Tuning a nanobody against a DUF4890 domain-containing protein

The starting design is a 117-residue nanobody that sits against a mostly helical patch of a DUF4890 domain-containing protein, using CDR2, CDR3 and a few framework residues. All structures and outcomes here are computed, not measured.

Target: MKKTVFFIFAVLFTVFSSIDAQTPVVKKRQMNQQTRINQGVKSGELTKRETVKLQKQQRNVRKTKRAAKADGVVTRGERAVIQHKQNKANRNIYRKKHNQLDRD

Starting nanobody: QVQLVESGGGLVQAGGSLRLSCAASGIINSDYAVAWYRQDPGKQRALVARIYPDGIIVYDDSVKGRFTISRDNAKNTVHLQMNSLKPEDTAVYYCNAFNLDSDRNYWGQGTQVTVSS

Predicted starting complex, target first:
């Protein structure tokens, strides 16, 4: 009596409609800016007060991104707002790391 | 725990105006982004306008210069002033509030806007 072994090859194409795919530059910039803040803390370039302010600004950008993604679709206008806020955050990180204030 | 009720929809001739209102039963404060969406038959809801918590506003390109979103935190209301209406603006309009701390979405039941040529 032969046992028939059926090999089922299921090709799972998992197509995720990723919300991150609608804002890939935003994600990369978020990671870069957090790394630069962390480095500024370790090096002493950022004071405690400066670090709190920069992290609050990062939270605001994340909240804006979450609101824009609330329905699963990020519009062109919403991407522009997120990018505008990331540009402001970038300038603030640079200024705080290159001012005369240092962490004691 | 937030209930949203839209009003102000109706029938209007092309070139006319409508003012949509959204009354909230809970406090809509700086923890919320507020928006208006539209839904065409057989389609997903599409963003018309949003006010982010810091007061920045986004409009869909098709309504820029014609529609104005506003919020009145003292009255706990959201409005959409719709000017220079076109037949293409015909849809069901929904008020939306998104809580940025809980990630909860709140939706009204919608109000019909019909623009006749």
């Amino acid at each position: 009596m032969k046992k028939t072994v059926f090999f089922i090859f299921a090709v799972l194409f998992t197509v995720f409609s990723s919300i991150d795919a609608q804002t890939p530059v935003v994600k990369k910039r978020q990671m870069n800016q957090q790394t630069r803040i962390n480095q500024g803390v370790k090096s002493g370039e950022l004071t405690k007060r400066e670090t709190v302010k920069l992290q609050k600004q990062q939270r605001n950008v994340r909240k804006t991104k979450r609101a824009a993604k609330a329905d699963g679709v990020v519009t062109r206008g919403e991407r522009a707002v997120i990018q505008h806020k990331q540009n402001k955050a970038n300038r603030n990180i640079y200024r705080k790391k290159h001012n005369q204030l240092d962490r004691d | 725990q937030v209930q949203l009720v839209e009003s102000g929809g109706g029938l209007v001739q092309a070139g006319g105006s409508l003012r949509l209102s959204c009354a909230a039963s809970g406090i809509i404060n700086s923890d919320y982004a507020v928006a208006w969406y539209r839904q065409d038959p057989g389609k997903q809801r599409a963003l018309v306008a949003r006010i982010y918590p810091d007061g920045i506003i986004v409009y869909d390109d098709s309504v820029k210069g014609r529609f104005t979103i506003s919020r009145d935190n003292a009255k706990n209301t959201v409005h959409l002033q719709m000017n220079s209406l076109k037949p293409e603006d015909t849809a069901v309009y929904y008020c939306n509030a998104f809580n940025l701390d809980s990630d909860r979405n709140y939706w009204g039941q919608g109000t019909q806007v019909t623009v006749s040529s």

Numbering runs sequentially along each chain, with no antibody scheme. In CDR2, Arg50 and Asp54 form salt bridges with the target's Glu78 and Lys85, while Tyr52, Ile56 and Val58 lie against its helices. In CDR3, Phe98 and Leu100 cover the area around target Ala67, and Asp101 and Asp103 pair with target Lys63 and Arg66. Framework residues Tyr37, Leu47 and Asp61 reach the target's Asp71, Thr75 and Arg76, respectively.

The first step is I56T, at an isoleucine that rests on target Val81. The modelled interface improves, and the change is kept. Thr56 still touches Val81 and also reaches target Lys85, although a few contacts elsewhere drop out. A small polar side chain probably suits this border between a hydrophobic residue and a charged one.

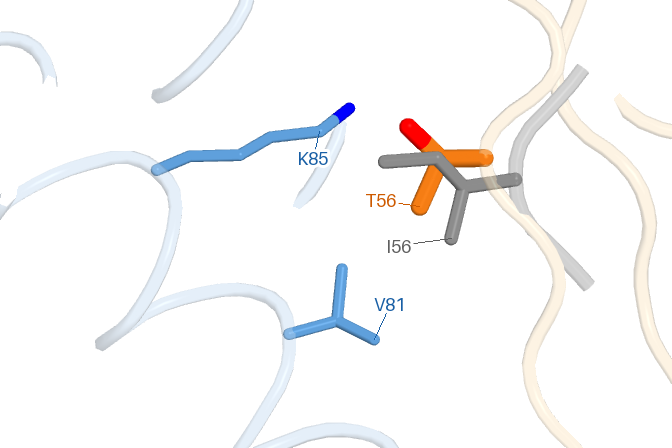
I56T beside target Val81 and Lys85, with the old side chain gray, the new one orange and target residues blue. Only one of the repeated predictions is pictured each time, with dashes for its possible hydrogen bonds; the discussion ignores those that don't recur across predictions.

D101G removes the CDR3 aspartate that pairs with target Lys63 and makes a backbone hydrogen bond to target Arg66. This is predicted to stabilize the complex and is carried forward. Gly101 only grazes Arg66, but the binder's Arg50 and Tyr52 gain contacts with target Ala67, Ala68 and Glu78. A more flexible loop may let CDR2 settle in, outweighing the lost salt bridge.

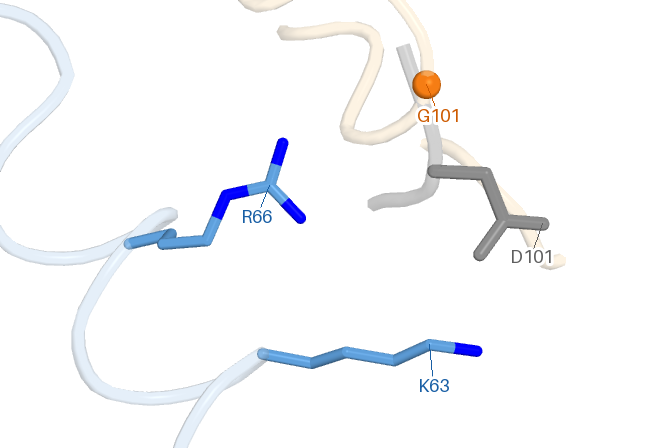
D101G with target Lys63 and Arg66.

Y52F takes the hydroxyl off a ring that lies on target Thr64, Ala67, Ala68 and Glu78 and hydrogen-bonds to that glutamate. The modelled interface improves, making this the best design so far. Phe52 keeps the same packing partners without the hydrogen bond, which suggests that the ring is what matters on this alanine-rich surface.

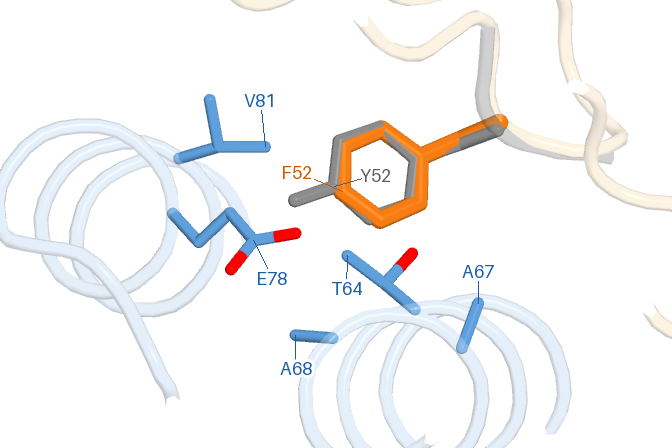
Y52F among target Thr64, Ala67, Ala68, Glu78 and Val81.

R50V and T56F come together. Arg50 pairs with target Glu78, while Thr56 touches target Val81 and by now hydrogen-bonds to Lys85. The pair is predicted to destabilize the complex severely and is dropped. No reliable binding arrangement emerges, so either the lost charge or the added bulk could be responsible.

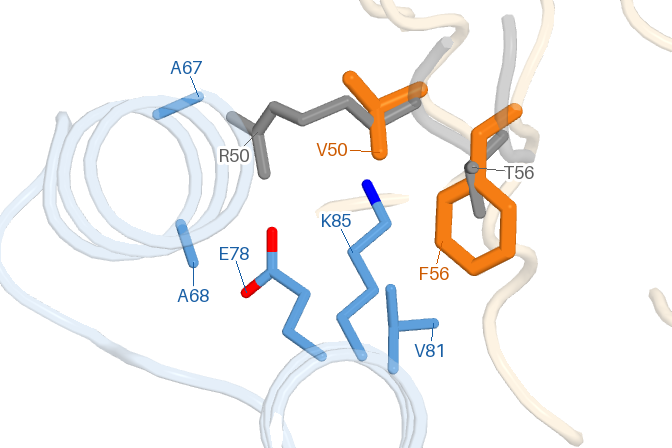
R50V and T56F laid onto the earlier design's pose, near target Glu78, Val81 and Lys85.

D54Q and T56A alter both residues that engage target Lys85; Asp54 also hydrogen-bonds to target Asn60. The modelled interface deteriorates, and neither change stays. Gln54 merely rests against Asn60, and Ala56 hardly reaches Val81 or Lys85. Letting go of the lysine is a likely cost, though it cannot be divided between the changes.

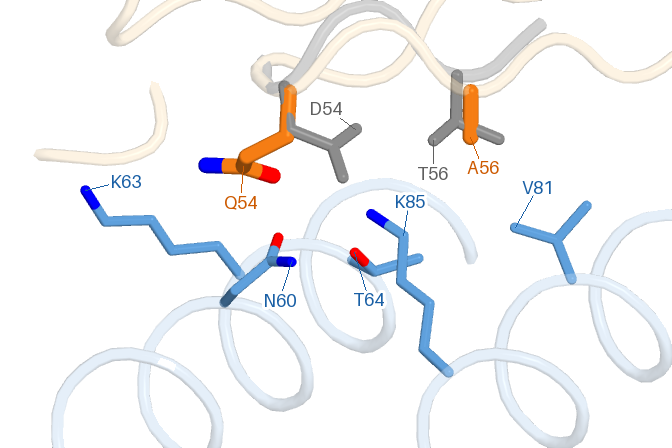
D54Q and T56A with target Asn60, Val81 and Lys85.

S102T adds a methyl group to a CDR3 serine that has no lasting contact with the target. Predicted stability is essentially unchanged, so serine stays. The threonine finds no partner either, which probably explains the indifference.

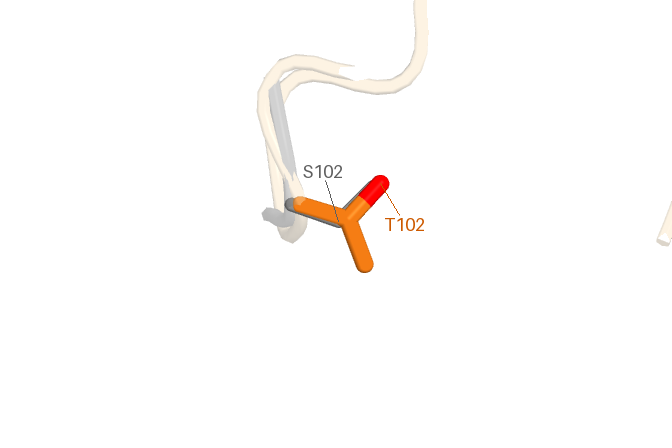
S102T, with no target residue close enough to draw.

R50Q puts a neutral amide in place of the arginine paired with target Glu78. It is predicted to destabilize the complex and is set aside. The nanobody adopts a different pose, with Gln50 just brushing target Gly77, Ala80 and Val81. The salt bridge may therefore help fix the binder's orientation.

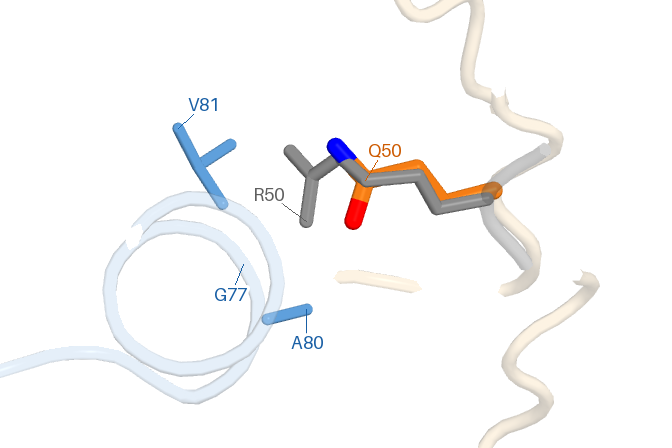
R50Q near target Gly77, Ala80 and Val81, with the old binder laid onto the new pose.

D103Y swaps the aspartate that pairs with target Arg66 for an aromatic ring. The modelled interface deteriorates sharply, and Asp103 is retained. The variant cannot be placed on the target with confidence. Unlike the acid at binder position 101, this one appears important, although the bulk of tyrosine could also be at fault.

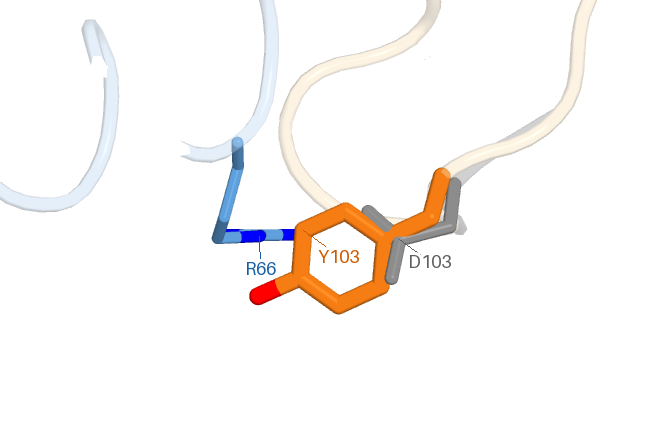
D103Y laid onto the earlier design's pose, beside target Arg66.

D54E and F98W each enlarge a side chain while keeping its character. Asp54 engages target Asn60 and Lys85, and Phe98 covers target Ala67 and Ala70. Together they are predicted to destabilize the complex greatly, and both are discarded. With no dependable pose to inspect, a tight fit at one or both sites is only a guess.

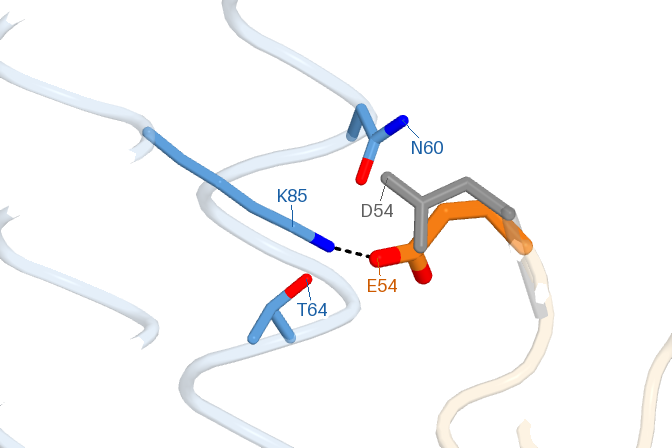
D54E with target Asn60, Thr64 and Lys85.

R50V now comes alone, again removing the partner of target Glu78. Against the best design so far, the modelled interface deteriorates, so arginine stays. The pose shifts, leaving Val50 in faint contact with target Ala80. That polar and hydrophobic replacements both displace the binder points to the lost salt bridge.

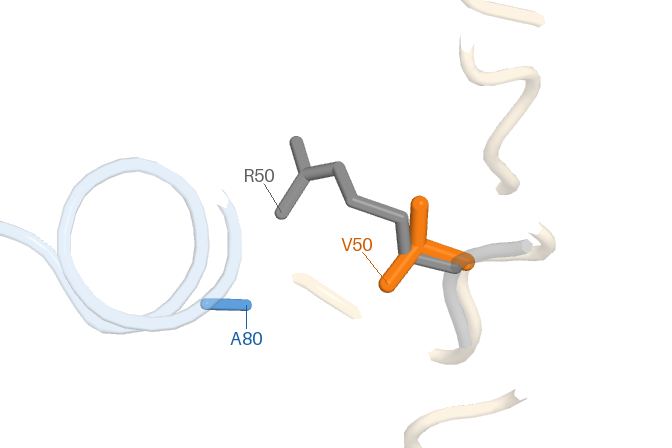
R50V near target Ala80, with the old binder laid onto the new pose.

L100T and N105M both fall in CDR3. Leu100 lies against target Lys63 and Arg66, and Asn105 hydrogen-bonds to the backbone of target Ala70. The combination is predicted to stabilize the complex, and both changes are kept. Thr100 retains the Lys63 contact and a backbone hydrogen bond to Arg66, while Met105 lies across target Ala70 and Asp71. Elsewhere in the binder, Asp31 gains a salt bridge to Lys63, Pro53 meets the same lysine, and Phe98 regains contact with Arg66. The smaller threonine may allow a closer approach while methionine adds packing, but neither is tested alone.

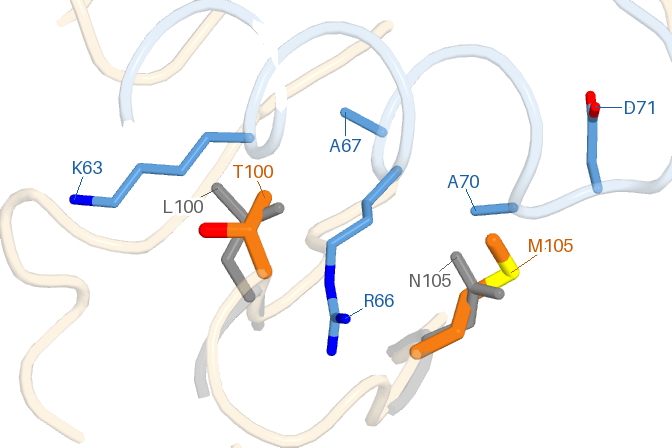
L100T and N105M with target Lys63, Arg66, Ala70 and Asp71.

S30N changes a CDR1 serine that only skims target Lys63. The modelled interface holds about level, and the change is not adopted. Asn30 makes no persistent contact, so this position seems peripheral.

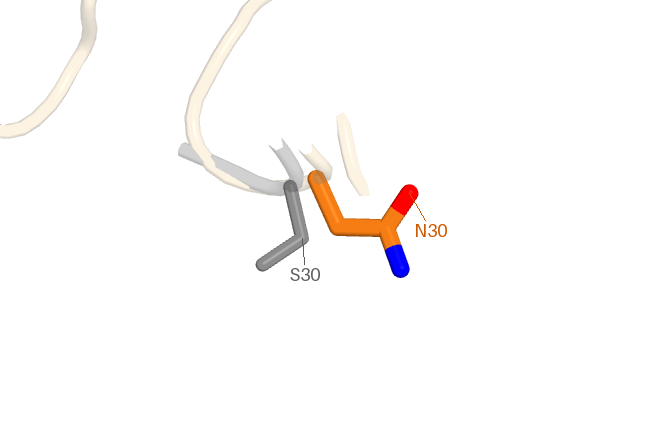
S30N, with no target residue near enough to show.

F52I and G101L replace the ring covering target Thr64, Ala67, Ala68 and Glu78, along with a glycine that has no regular partner. The modelled interface deteriorates badly, and the pair is dropped. Ile52 reaches only Thr64, while Leu101 makes a backbone hydrogen bond to target Arg66. Losing the ring's broad coverage is a plausible cause, though a stiffer CDR3 may contribute.

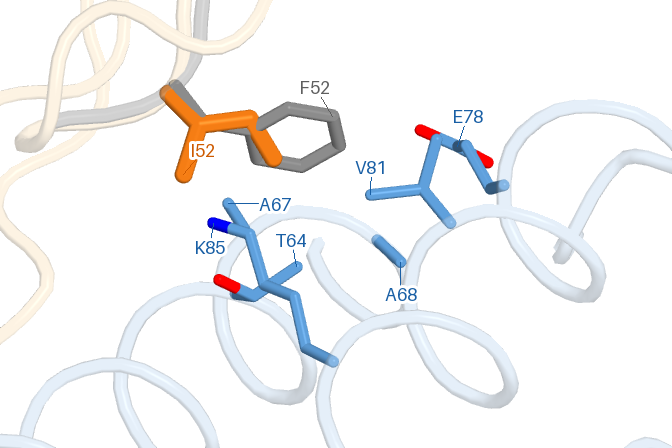
F52I among target Thr64, Ala67, Ala68 and Glu78.

D31T and D54R remove the acids paired with target Lys63 and Lys85, respectively. This step is predicted to destabilize the complex and is not kept. Thr31 loses touch with the target, and Arg54 only leans on target Asn60. Both salt bridges are gone, and a positive charge near these lysines is probably unwelcome too.

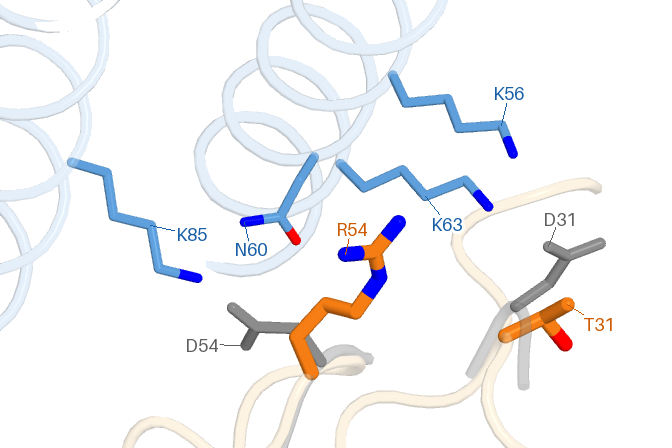
D31T and D54R with target Lys56, Asn60, Lys63 and Lys85.

T100E puts an acid where threonine touches target Lys63 and makes a backbone hydrogen bond to target Arg66. The modelled interface deteriorates, so Thr100 remains. Yet Glu100 keeps those interactions and adds packing and a salt bridge with Arg66. The contacts do not explain this result.

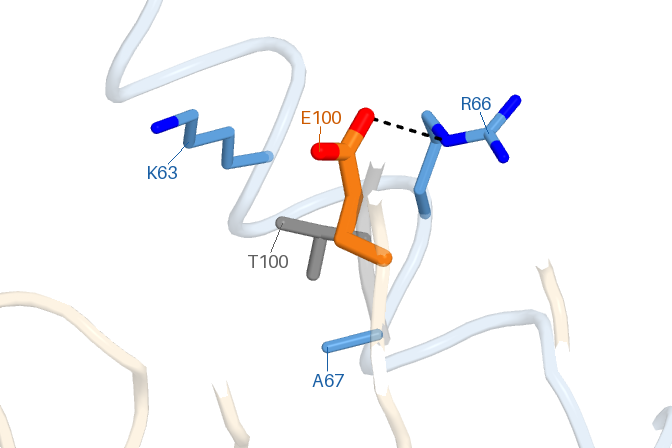
T100E with target Lys63, Arg66 and Ala67.

R50E reverses the charge of the residue paired with target Glu78. It is predicted to destabilize the complex drastically and is rejected. No convincing pose is found. Repulsion between the two acids would explain why it fares worse than glutamine or valine alone.

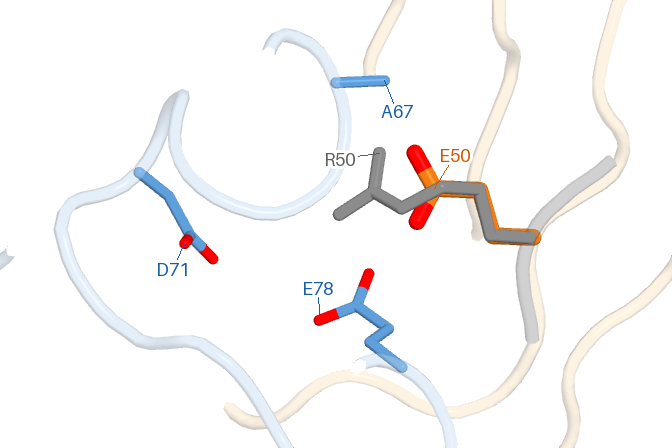
R50E laid onto the earlier design's pose, near target Ala67, Asp71 and Glu78.

F98A removes the ring lying over target Arg66, Ala67 and Ala70. The modelled interface deteriorates, and phenylalanine stays. Ala98 scarcely reaches Ala70, and although the binder's Thr100 picks up Ala67, that apparently cannot replace the lost packing.

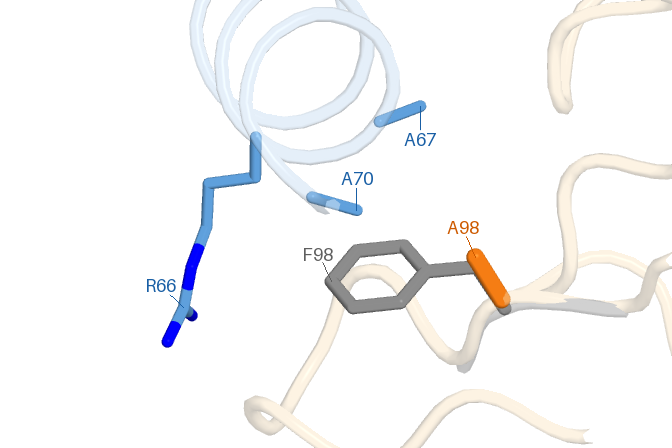
F98A with target Arg66, Ala67 and Ala70.

The best design overall carries Y52F, I56T, L100T, D101G and N105M. It is predicted to form a far more stable complex than the starting design, and its interface is modelled with confidence.

Final nanobody: QVQLVESGGGLVQAGGSLRLSCAASGIINSDYAVAWYRQDPGKQRALVARIFPDGTIVYDDSVKGRFTISRDNAKNTVHLQMNSLKPEDTAVYYCNAFNTGSDRMYWGQGTQVTVSS

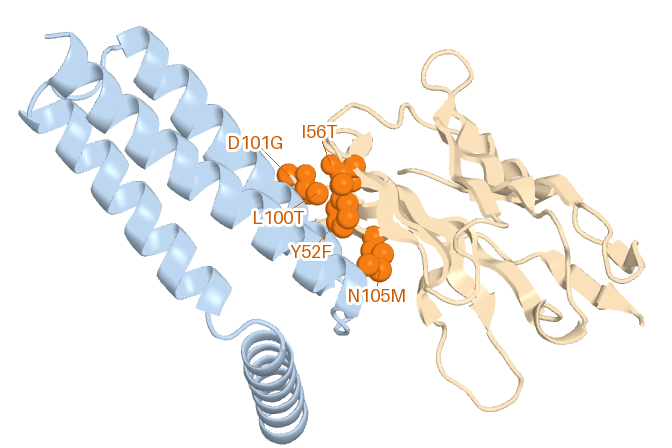
The whole final complex, with the target pale blue, the binder pale orange and side chains that differ from the start as orange spheres.

For this target, the predictions favor aromatic packing surrounded by matching charges. Phenylalanines at binder positions 52 and 98 cover the small side chains of target Ala67, Ala68 and Ala70. The best-supported charge is the binder's Arg50, facing Glu78, followed by Asp103, facing Arg66. Binder Asp54 and Asp31 meet Lys85 and Lys63, though the evidence for them comes from combined changes. The framework contacts and Val58 persist but are untested.

Around that core, the predictions favor a small polar threonine at binder position 56, glycine at 101, and Thr100 together with Met105, while the modest changes at 30 and 102 make little difference. They argue against removing either ring, replacing Arg50, putting a bulky neutral residue at 103, or enlarging 54 and 98 together. They also do not reward every possible salt bridge: the modelled interface is better without an acid at either 100 or 101.